# Reading a nanobody interface on a CENP-V/GFA domain protein

## The target and its site

The target is a CENP-V/GFA domain-containing protein from Vibrio, and the binder is a nanobody. The structures are predicted, and the labels of better or worse are computed from them; nothing here is measured.

Target sequence: MANTGKCLCGNVSLTVESVTGEVLACHCQSCRRWASGAFMPFNAGESIALDGVDSIKIHQSSDHGERAFCSNCGSSLYFFYKPDSTYMVSTGLFEDTSSFSLTKQIFTEEKPSFYELS

Starting nanobody: EVQLVESGGGLVQPGGSLRLSCAASGVTSSNSVMGWFRQAPGKGREFVATHKKTKKKERTNYADSVKGRFTISRDNAGNSVYLQMNSLRAEDTAVYYCLFLDLEDGFVTDEDLYWGQGTQVTVSS

Here is the predicted structure of the unmutated complex.
């Protein structure tokens, strides 16, 4: 299903209401520690549907954000930004990426010089 | 530049009520979140409630610990936000910080987030 993604081991499935296709790359240090590169989510809005919740762990990475991941395989699932109540969902969970387009890069002042995104 | 002024904090007994107010000035965005976080001694800032207003929608969100007791509201111009706090408990004791989040860019970070100076709420017998 185009609106459903899975973690690497398949224990967690994540379904979004709609996919806008706009992908963001975040170069901040927290995202790079988590993803070993830019974290590239899309904005899934204020609600998501989860299956396999026993395999989900949530880390409070700051006062303003939570990072969810699969406890079995470590796959990043989403960053939840509390002030906006918004799920930023990992694009890596989805097999069909044909609608995704990288439209914005943030924290580029924190981007290490060894890589570039165009 | 956005500036926020909170008021309405104070000392209240358990079971009592308070109403917090926050006025924003310097606002240029028509899409924004206003709301409240709180910080108890020795802890980080904790989400309390938000009111999101955009062209398409208005939405409120509450922390589970305050649902049913606290009500957030926002004036018609969207530059002032209020928090009605009922059935207060000792664990609600904190400095309450007003926030403003500018949503004009569509992808937001803490760089779009503005804080007030805070107002003390103390719940004790």
């Amino acid at each position: 299903m185009a609106n459903t993604g899975k973690c690497l081991c398949g224990n967690v499935s994540l379904t979004v209401e709609s996919v806008t296709g706009e992908v963001l790359a975040c170069h901040c240090q927290s995202c790079r520690r988590w993803a070993s590169g830019a974290f590239m989510p899309f904005n899934a809005g204020e609600s998501i549907a989860l299956d396999g919740v026993d395999s989900i762990k949530i880390h409070q990475s700051s006062d303003h954000g939570e990072r969810a991941f699969c406890s079995n395989c470590g796959s990043s699932l989403y960053f939840f930004y509390k002030p906006d109540s918004t799920y930023m969902v990992s694009t890596g969970l989805f097999e069909d990426t044909s609608s995704f387009s990288l439209t914005k890069q943030i924290f580029t002042e924190e981007k290490p010089s060894f890589y570039e995104l165009s | 530049e956005v500036q926020l002024v909170e008021s309405g904090g104070g000392l209240v007994q358990p079971g009592g009520s308070l109403r917090l107010s926050c006025a924003a000035s310097g606002v240029t965005s028509s899409n924004s979140v206003m709301g409240w976080f709180r910080q108890a001694p020795g802890k980080g800032r904790e989400f309390v409630a938000t009111h999101k207003k955009t062209k398409k929608k208005e939405r409120t969100n509450y922390a589970d610990s305050v649902k049913g007791r606290f009500t957030i509201s926002r004036d018609n111009a969207g530059n002032s936000v209020y928090l009605q706090m009922n059935s207060l408990r000792a664990e609600d004791t904190a400095v309450y910080y007003c926030l403003f989040l500018d949503l004009e860019d569509g992808f937001v970070t803490d760089e779009d987030l503005y804080w007030g100076q805070g107002t003390q709420v103390t719940v004790s017998s």

The site mixes strands and loops. It offers acids (E22, E46, D63, D84), greasy or aromatic surface (L24, Y81, P83, M88, I106), and polar or basic residues such as N43, H64 and K104. Residues are numbered straight along each chain, and both chains have an F107, so watch whose is meant. Each variant is compared with the reference, the best design so far, which at first is the starting nanobody.

## CDR2 across from E46

Q: Any predicted binding benefit from K53R plus K57G? In the reference, binder K53 has no steady target contact, while K57 forms a salt bridge with target E46.

A: Yes, a predicted benefit. R53 and G57 both lack steady target contacts, but K52 now hydrogen-bonds to the backbone of D84. E46 still has K52 and R59 as partners, so a third positive charge there was probably spare. The swaps aren't separated. Both carry forward into the new reference.

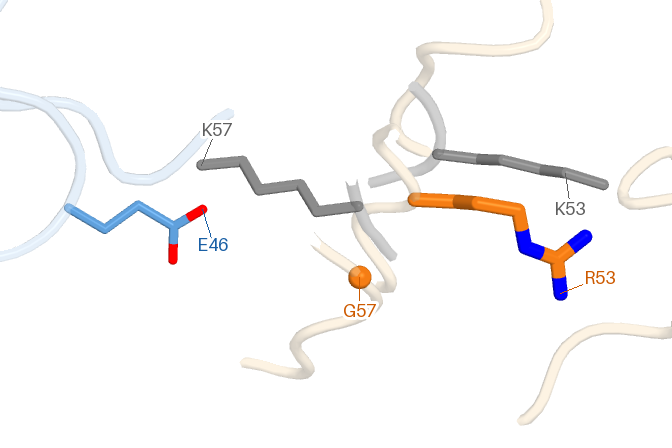
The K53R and K57G swaps, with the old side chains gray, the new ones orange and target residue E46 blue. The close-ups each come from a single predicted structure, whose polar contacts are dashed; only those that persist from model to model count as bonds in the text.

## Binder positions facing P83 and D84

Q: Tag the L113M variant with one of: better, worse, tie. Binder L113, in CDR3, packs on target P83.

A: Far worse, by prediction. M113 packs on both Y81 and P83, and T50 gains contacts with P83, yet R45 loses its hold on D63 and L101 leaves P83. Methionine's longer side chain may disturb its neighbours more than its own contacts repay. The reference stays.

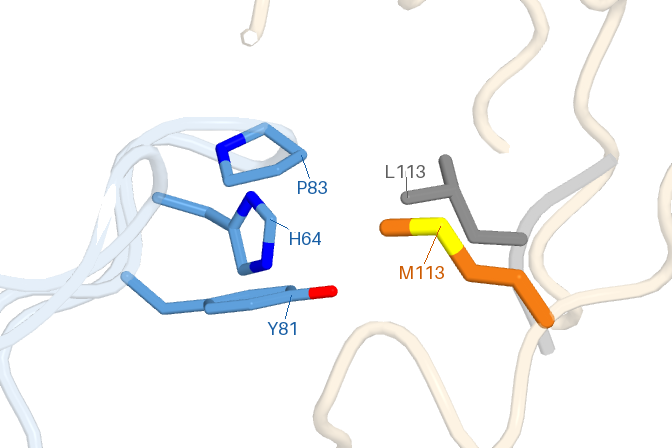
The L113M swap beside target residues H64, Y81 and P83.

Q: If the V33A plus K55E variant were made, would it be expected to lose grip on the target? Binder V33, in CDR1, packs on target D84; K55, in CDR2, has no steady contact.

A: Yes, its grip is predicted to loosen. A33 only grazes P83, E55 still touches nothing steadily, and V108 leaves Y81, despite new packing by T50 on P83 and T109 on I106. Alanine's smaller side chain is one likely cause, but the pair can't be split. The reference stays.

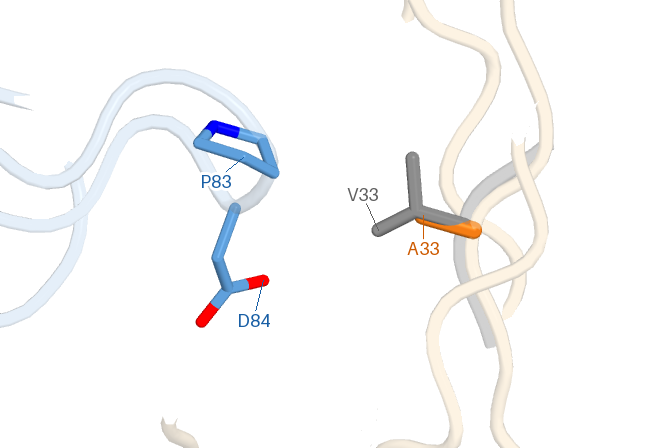
The V33A swap beside target residues P83 and D84.

Q: Any predicted binding benefit from L113T? The leucine being replaced packs on target P83.

A: None. It's a large predicted liability. The variant's pose is too uncertain to read contacts from. Threonine is smaller and more polar than leucine, which probably suits P83 less well. The reference stays.

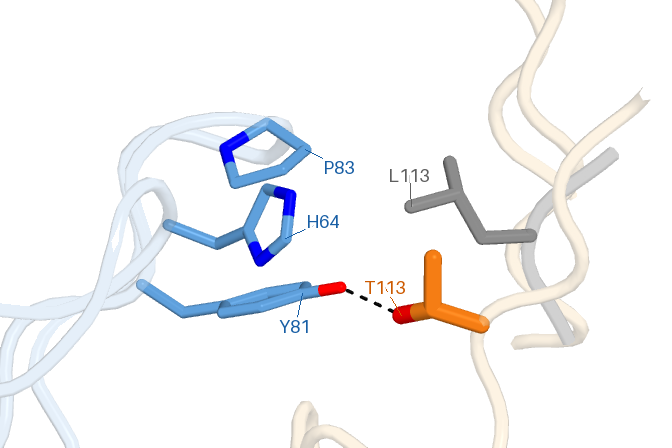
The L113T swap beside target residues H64, Y81 and P83.

Q: Tag the L113I variant: better, worse or tie? The same leucine, packed on P83, is swapped once more.

A: Worse, by prediction. I113 has only a slight contact with Y81. T50 gains contacts with P83 and E111 packs on the target's F107, but R45 stops packing on D63 and L101 leaves P83 and D84. Isoleucine is as greasy as leucine, so side-chain shape probably matters here too. The reference stays.

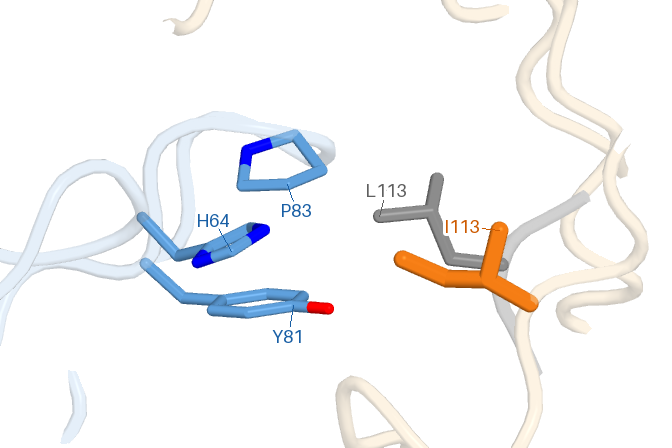
The L113I swap beside target residues H64, Y81 and P83.

## CDR2 and CDR3 together

Q: Would the R59G plus T109Y variant be expected to lose grip? Binder R59 packs on target E46 and forms a salt bridge with it; T109's backbone hydrogen-bonds to Y81.

A: Yes, its grip is predicted to loosen greatly. G59 makes no steady contact. Y109 keeps the backbone bond to Y81 and packs on F79 and I106, so contact alone doesn't earn a good prediction. Tyrosine is much bulkier than threonine and may crowd the site, though the swaps aren't separated. The reference stays.

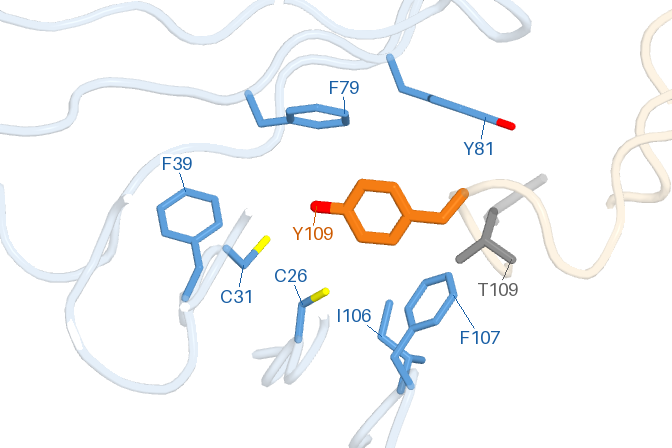
The T109Y swap beside target residues C26, C31, F39, F79, Y81, I106 and F107.

Q: Any predicted binding benefit from K52S plus F107P? Binder K52 bridges to target E46 and hydrogen-bonds to the backbone of D84. Binder F107 packs on E22, V23, L24, N43, M88 and K104.

A: None. It's a large predicted liability, with no pose clear enough to interpret. The pair removes a positive charge facing acids and a large aromatic ring, and either loss could plausibly hurt. The reference stays.

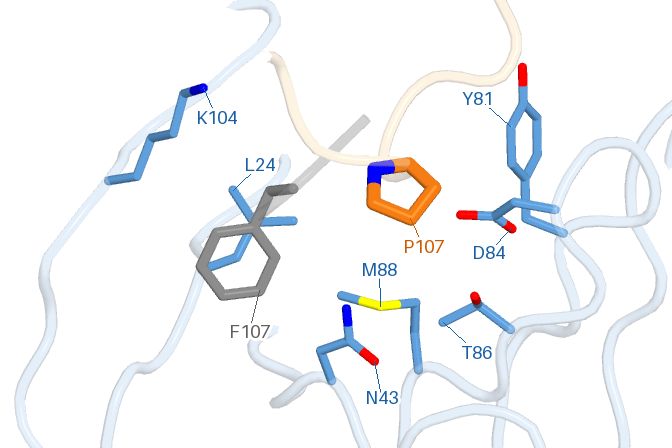
The F107P swap, laid onto the earlier design's pose, beside target residues L24, N43, Y81, D84, T86, M88 and K104.

Q: Tag the V108K variant: better, worse or tie? Binder V108 packs on target Y81.

A: A tie, by prediction. K108 makes only light contact with Y81 and D84. Its positive charge may suit D84, offsetting the lost packing. The reference stays.

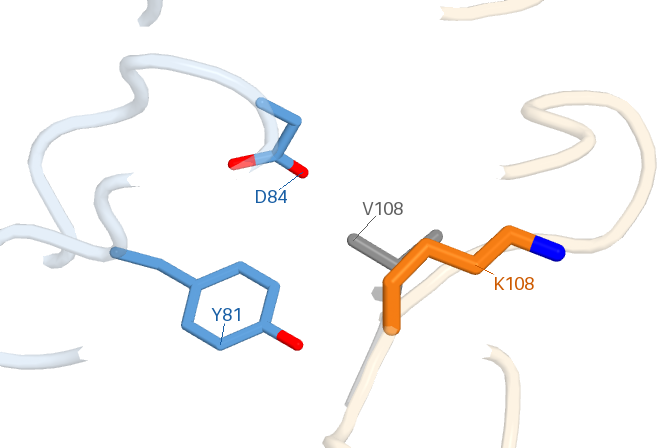
The V108K swap beside target residues Y81 and D84.

Q: Would the R59V plus G106A variant be expected to lose grip? R59 holds target E46 by charge and packing; G106, in CDR3, has no steady contact.

A: No, its grip is predicted to stay about the same. V59 touches nothing steadily, while A106 gains a backbone hydrogen bond to N43. R45 stops packing on D63, and W115 on H64. The gain at 106 may offset the lost charge pair, but the two swaps can't be told apart. The reference stays.

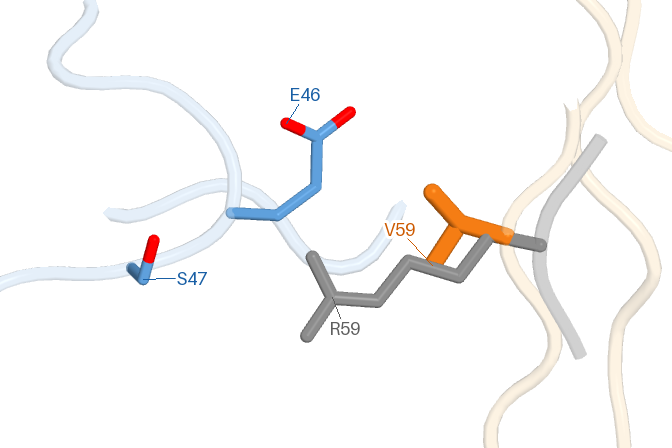
The R59V swap beside target residues E46 and S47.

Q: Any predicted binding benefit from V33L plus R59K? V33 packs on target D84, and R59 packs on and bridges to E46.

A: None. It's a large predicted liability, and the pose is too unsure to show why. Lysine keeps the positive charge, so lost charge is a poor explanation; the larger leucine may fit badly, but nothing isolates it. The reference stays.

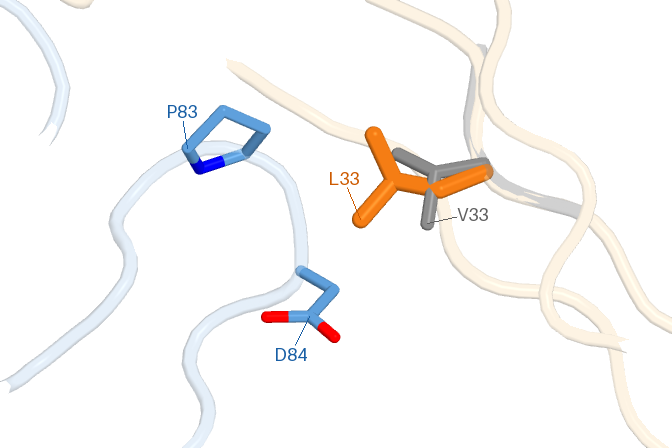
The V33L swap, laid onto the earlier design's pose, beside target residues P83 and D84.

## The core of CDR3

Q: Tag the D110G variant: better, worse or tie? Binder D110 hydrogen-bonds to target H64 and Y81, packs on H64, and adds a backbone hydrogen bond to Y81.

A: Far worse, by prediction. G110 has just a slight contact with the target's F107. L101 gains packing on Y81, but W115 loses H64. Glycine has no side chain to replace the acid's polar contacts, which is the likely cost. The reference stays.

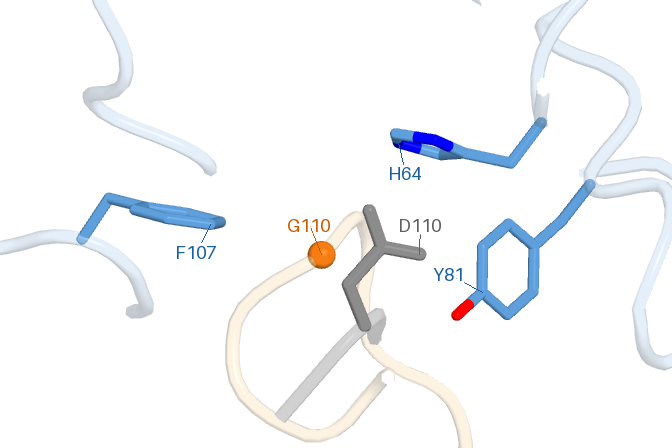
The D110G swap beside target residues H64, Y81 and F107.

Q: Would the F107Y variant be expected to lose grip? Binder F107 packs on target E22, V23, L24, N43, M88 and K104.

A: No, its grip is predicted to stay about the same. Y107 packs on L24, M88 and I106. Tyrosine keeps an aromatic ring, which is probably what counts here. The reference stays.

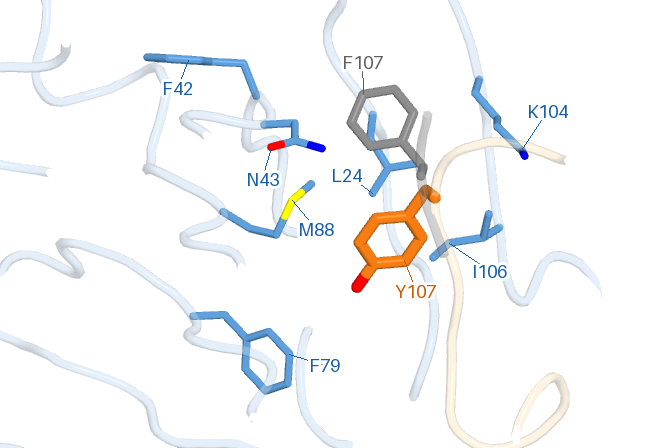
The F107Y swap beside target residues L24, F42, N43, F79, M88, K104 and I106.

Q: Any predicted binding benefit from F107L plus L113S? Binder F107 has the broad packing just described, and L113 packs on target P83.

A: None. It's a large predicted liability, again without a readable pose. One swap gives up an aromatic ring and the other a greasy side chain; both losses may matter, and their shares are unknown. The reference stays.

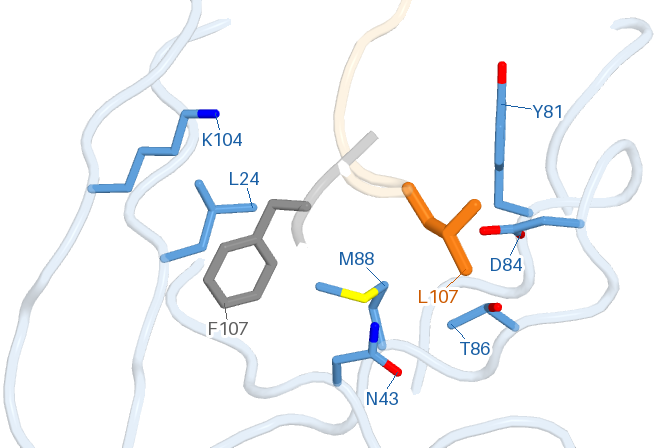
The F107L swap, laid onto the earlier design's pose, beside target residues L24, N43, Y81, D84, T86, M88 and K104.

Q: Tag the T109G plus D110G variant: better, worse or tie? T109 gives a backbone hydrogen bond to target Y81; D110 bonds to H64 and Y81.

A: Worse, by prediction. Both glycines touch the target only lightly. L101 gains Y81 and L113 gains H64, while F37 and W115 lose H64 and K52 loses its bond to D84. Losing the acid again looks costly, yet the drop is smaller than for D110G alone, which the contacts don't explain. The reference stays.

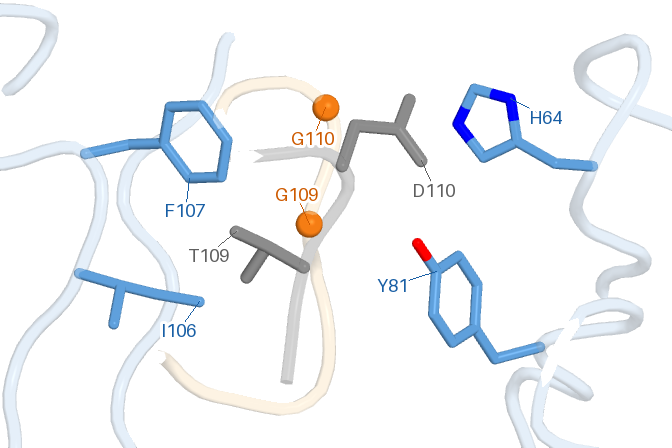
The D110G and T109G swaps beside target residues H64, Y81, I106 and F107.

## CDR3 beside N43 and K104

Q: Would the G106L variant be expected to lose grip? Binder G106 has no steady target contact.

A: No, its grip is predicted to tighten. L106 packs on E22 and N43, and its backbone hydrogen-bonds to N43. Leucine probably fills space that glycine leaves empty. G106L joins the reference.

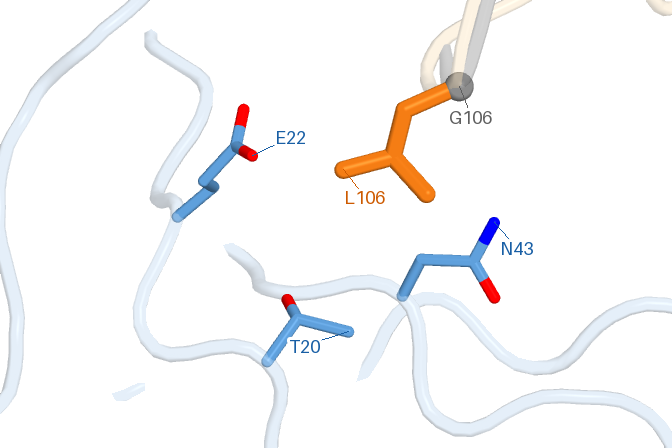
The G106L swap beside target residues T20, E22 and N43.

Q: Any predicted binding benefit from D105S plus V108P? Binder D105 forms a salt bridge with target K104, and V108 packs on Y81.

A: No benefit, no harm, by prediction. S105 hydrogen-bonds to K104, P108 lightly touches Y81 and D84, and L101 gains packing on Y81. Serine's polar link may make up for the lost charge pair. The reference stays.

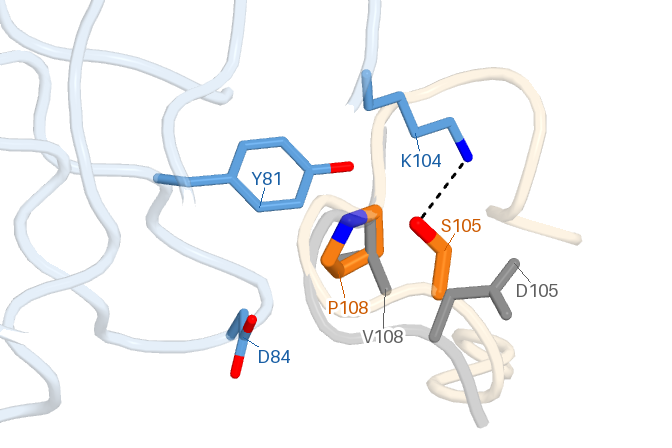
The V108P and D105S swaps beside target residues Y81, D84 and K104.

## Loop positions near D84 and Y81

Q: Tag the S32N plus L103I variant: better, worse or tie? Binder S32, in CDR1, has no steady contact; L103, in CDR3, only brushes target D84.

A: Better, by prediction. Neither new residue changes its own contacts. Elsewhere, K52 packs on D84 and N61 hydrogen-bonds to E46, while R45 stops packing on D63. How the swaps bring this about isn't clear. Both join the reference.

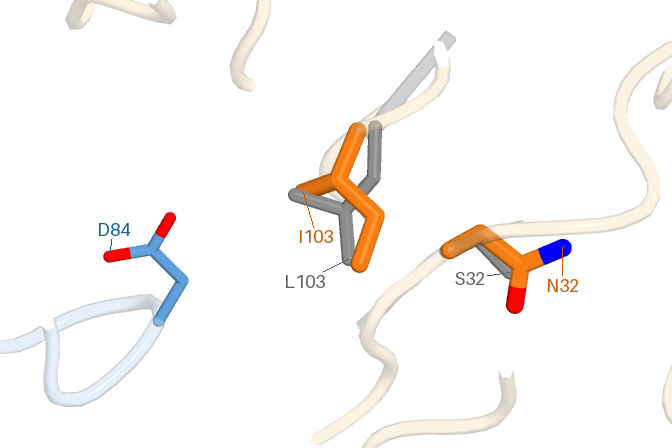
The L103I and S32N swaps beside target residue D84.

Q: Would the T109V variant be expected to lose grip? T109's backbone hydrogen-bonds to target Y81.

A: No, its grip is predicted to stay about the same. V109 lightly touches Y81, I106 and the target's F107, and L101 loses P83. Valine is close to threonine in size, which may be why the change is tolerated. The reference stays.

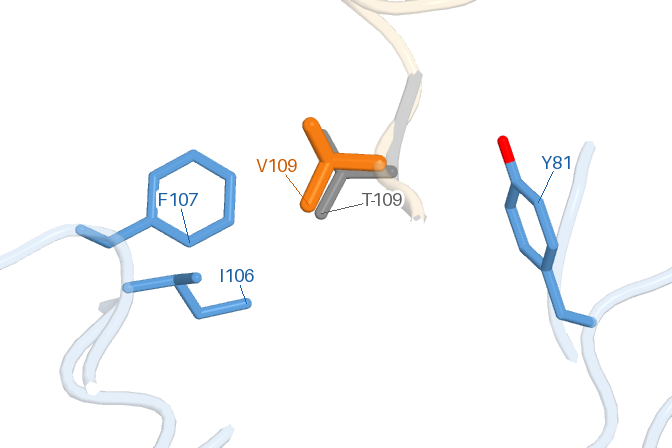
The T109V swap beside target residues Y81, I106 and F107.

## The overall best

The best design carries K53R, K57G, G106L, S32N and L103I, and is predicted to be far better than the starting nanobody.

Final nanobody: EVQLVESGGGLVQPGGSLRLSCAASGVTSSNNVMGWFRQAPGKGREFVATHKRTKKGERTNYADSVKGRFTISRDNAGNSVYLQMNSLRAEDTAVYYCLFLDIEDLFVTDEDLYWGQGTQVTVSS

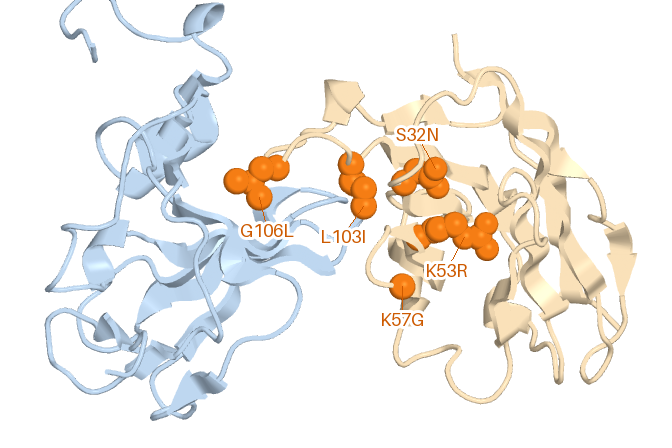
The whole final complex, with the target pale blue, the binder pale orange and the side chains that differ from the start as orange spheres.

## What this target wants from a binder

The predictions favor an aromatic side chain at binder 107, packed among L24, M88 and their neighbours: tyrosine matches phenylalanine, while proline and leucine appear only in failing pairs. They favor aspartate at 110 for H64 and Y81, and leucine at 113 against P83, where methionine, isoleucine and threonine all score worse alone. Leucine at 106 adds useful packing by N43.

Facing E46 and D84, a positive charge at 52 looks sensible, though it was tested only alongside F107P. Arginine at 59 bridges to E46, but its worth is unsettled, since R59V with G106A ties. Lysine at 57 seems dispensable. Position 108 tolerates lysine, and 109 tolerates valine.

Avoid glycine at 110 and anything but leucine, among those tried, at 113. Be wary of tyrosine at 109 and of changes at 33, where the evidence comes only from pairs. Above all, don't just count contacts: L113M gains some of its own and is still predicted to be far worse.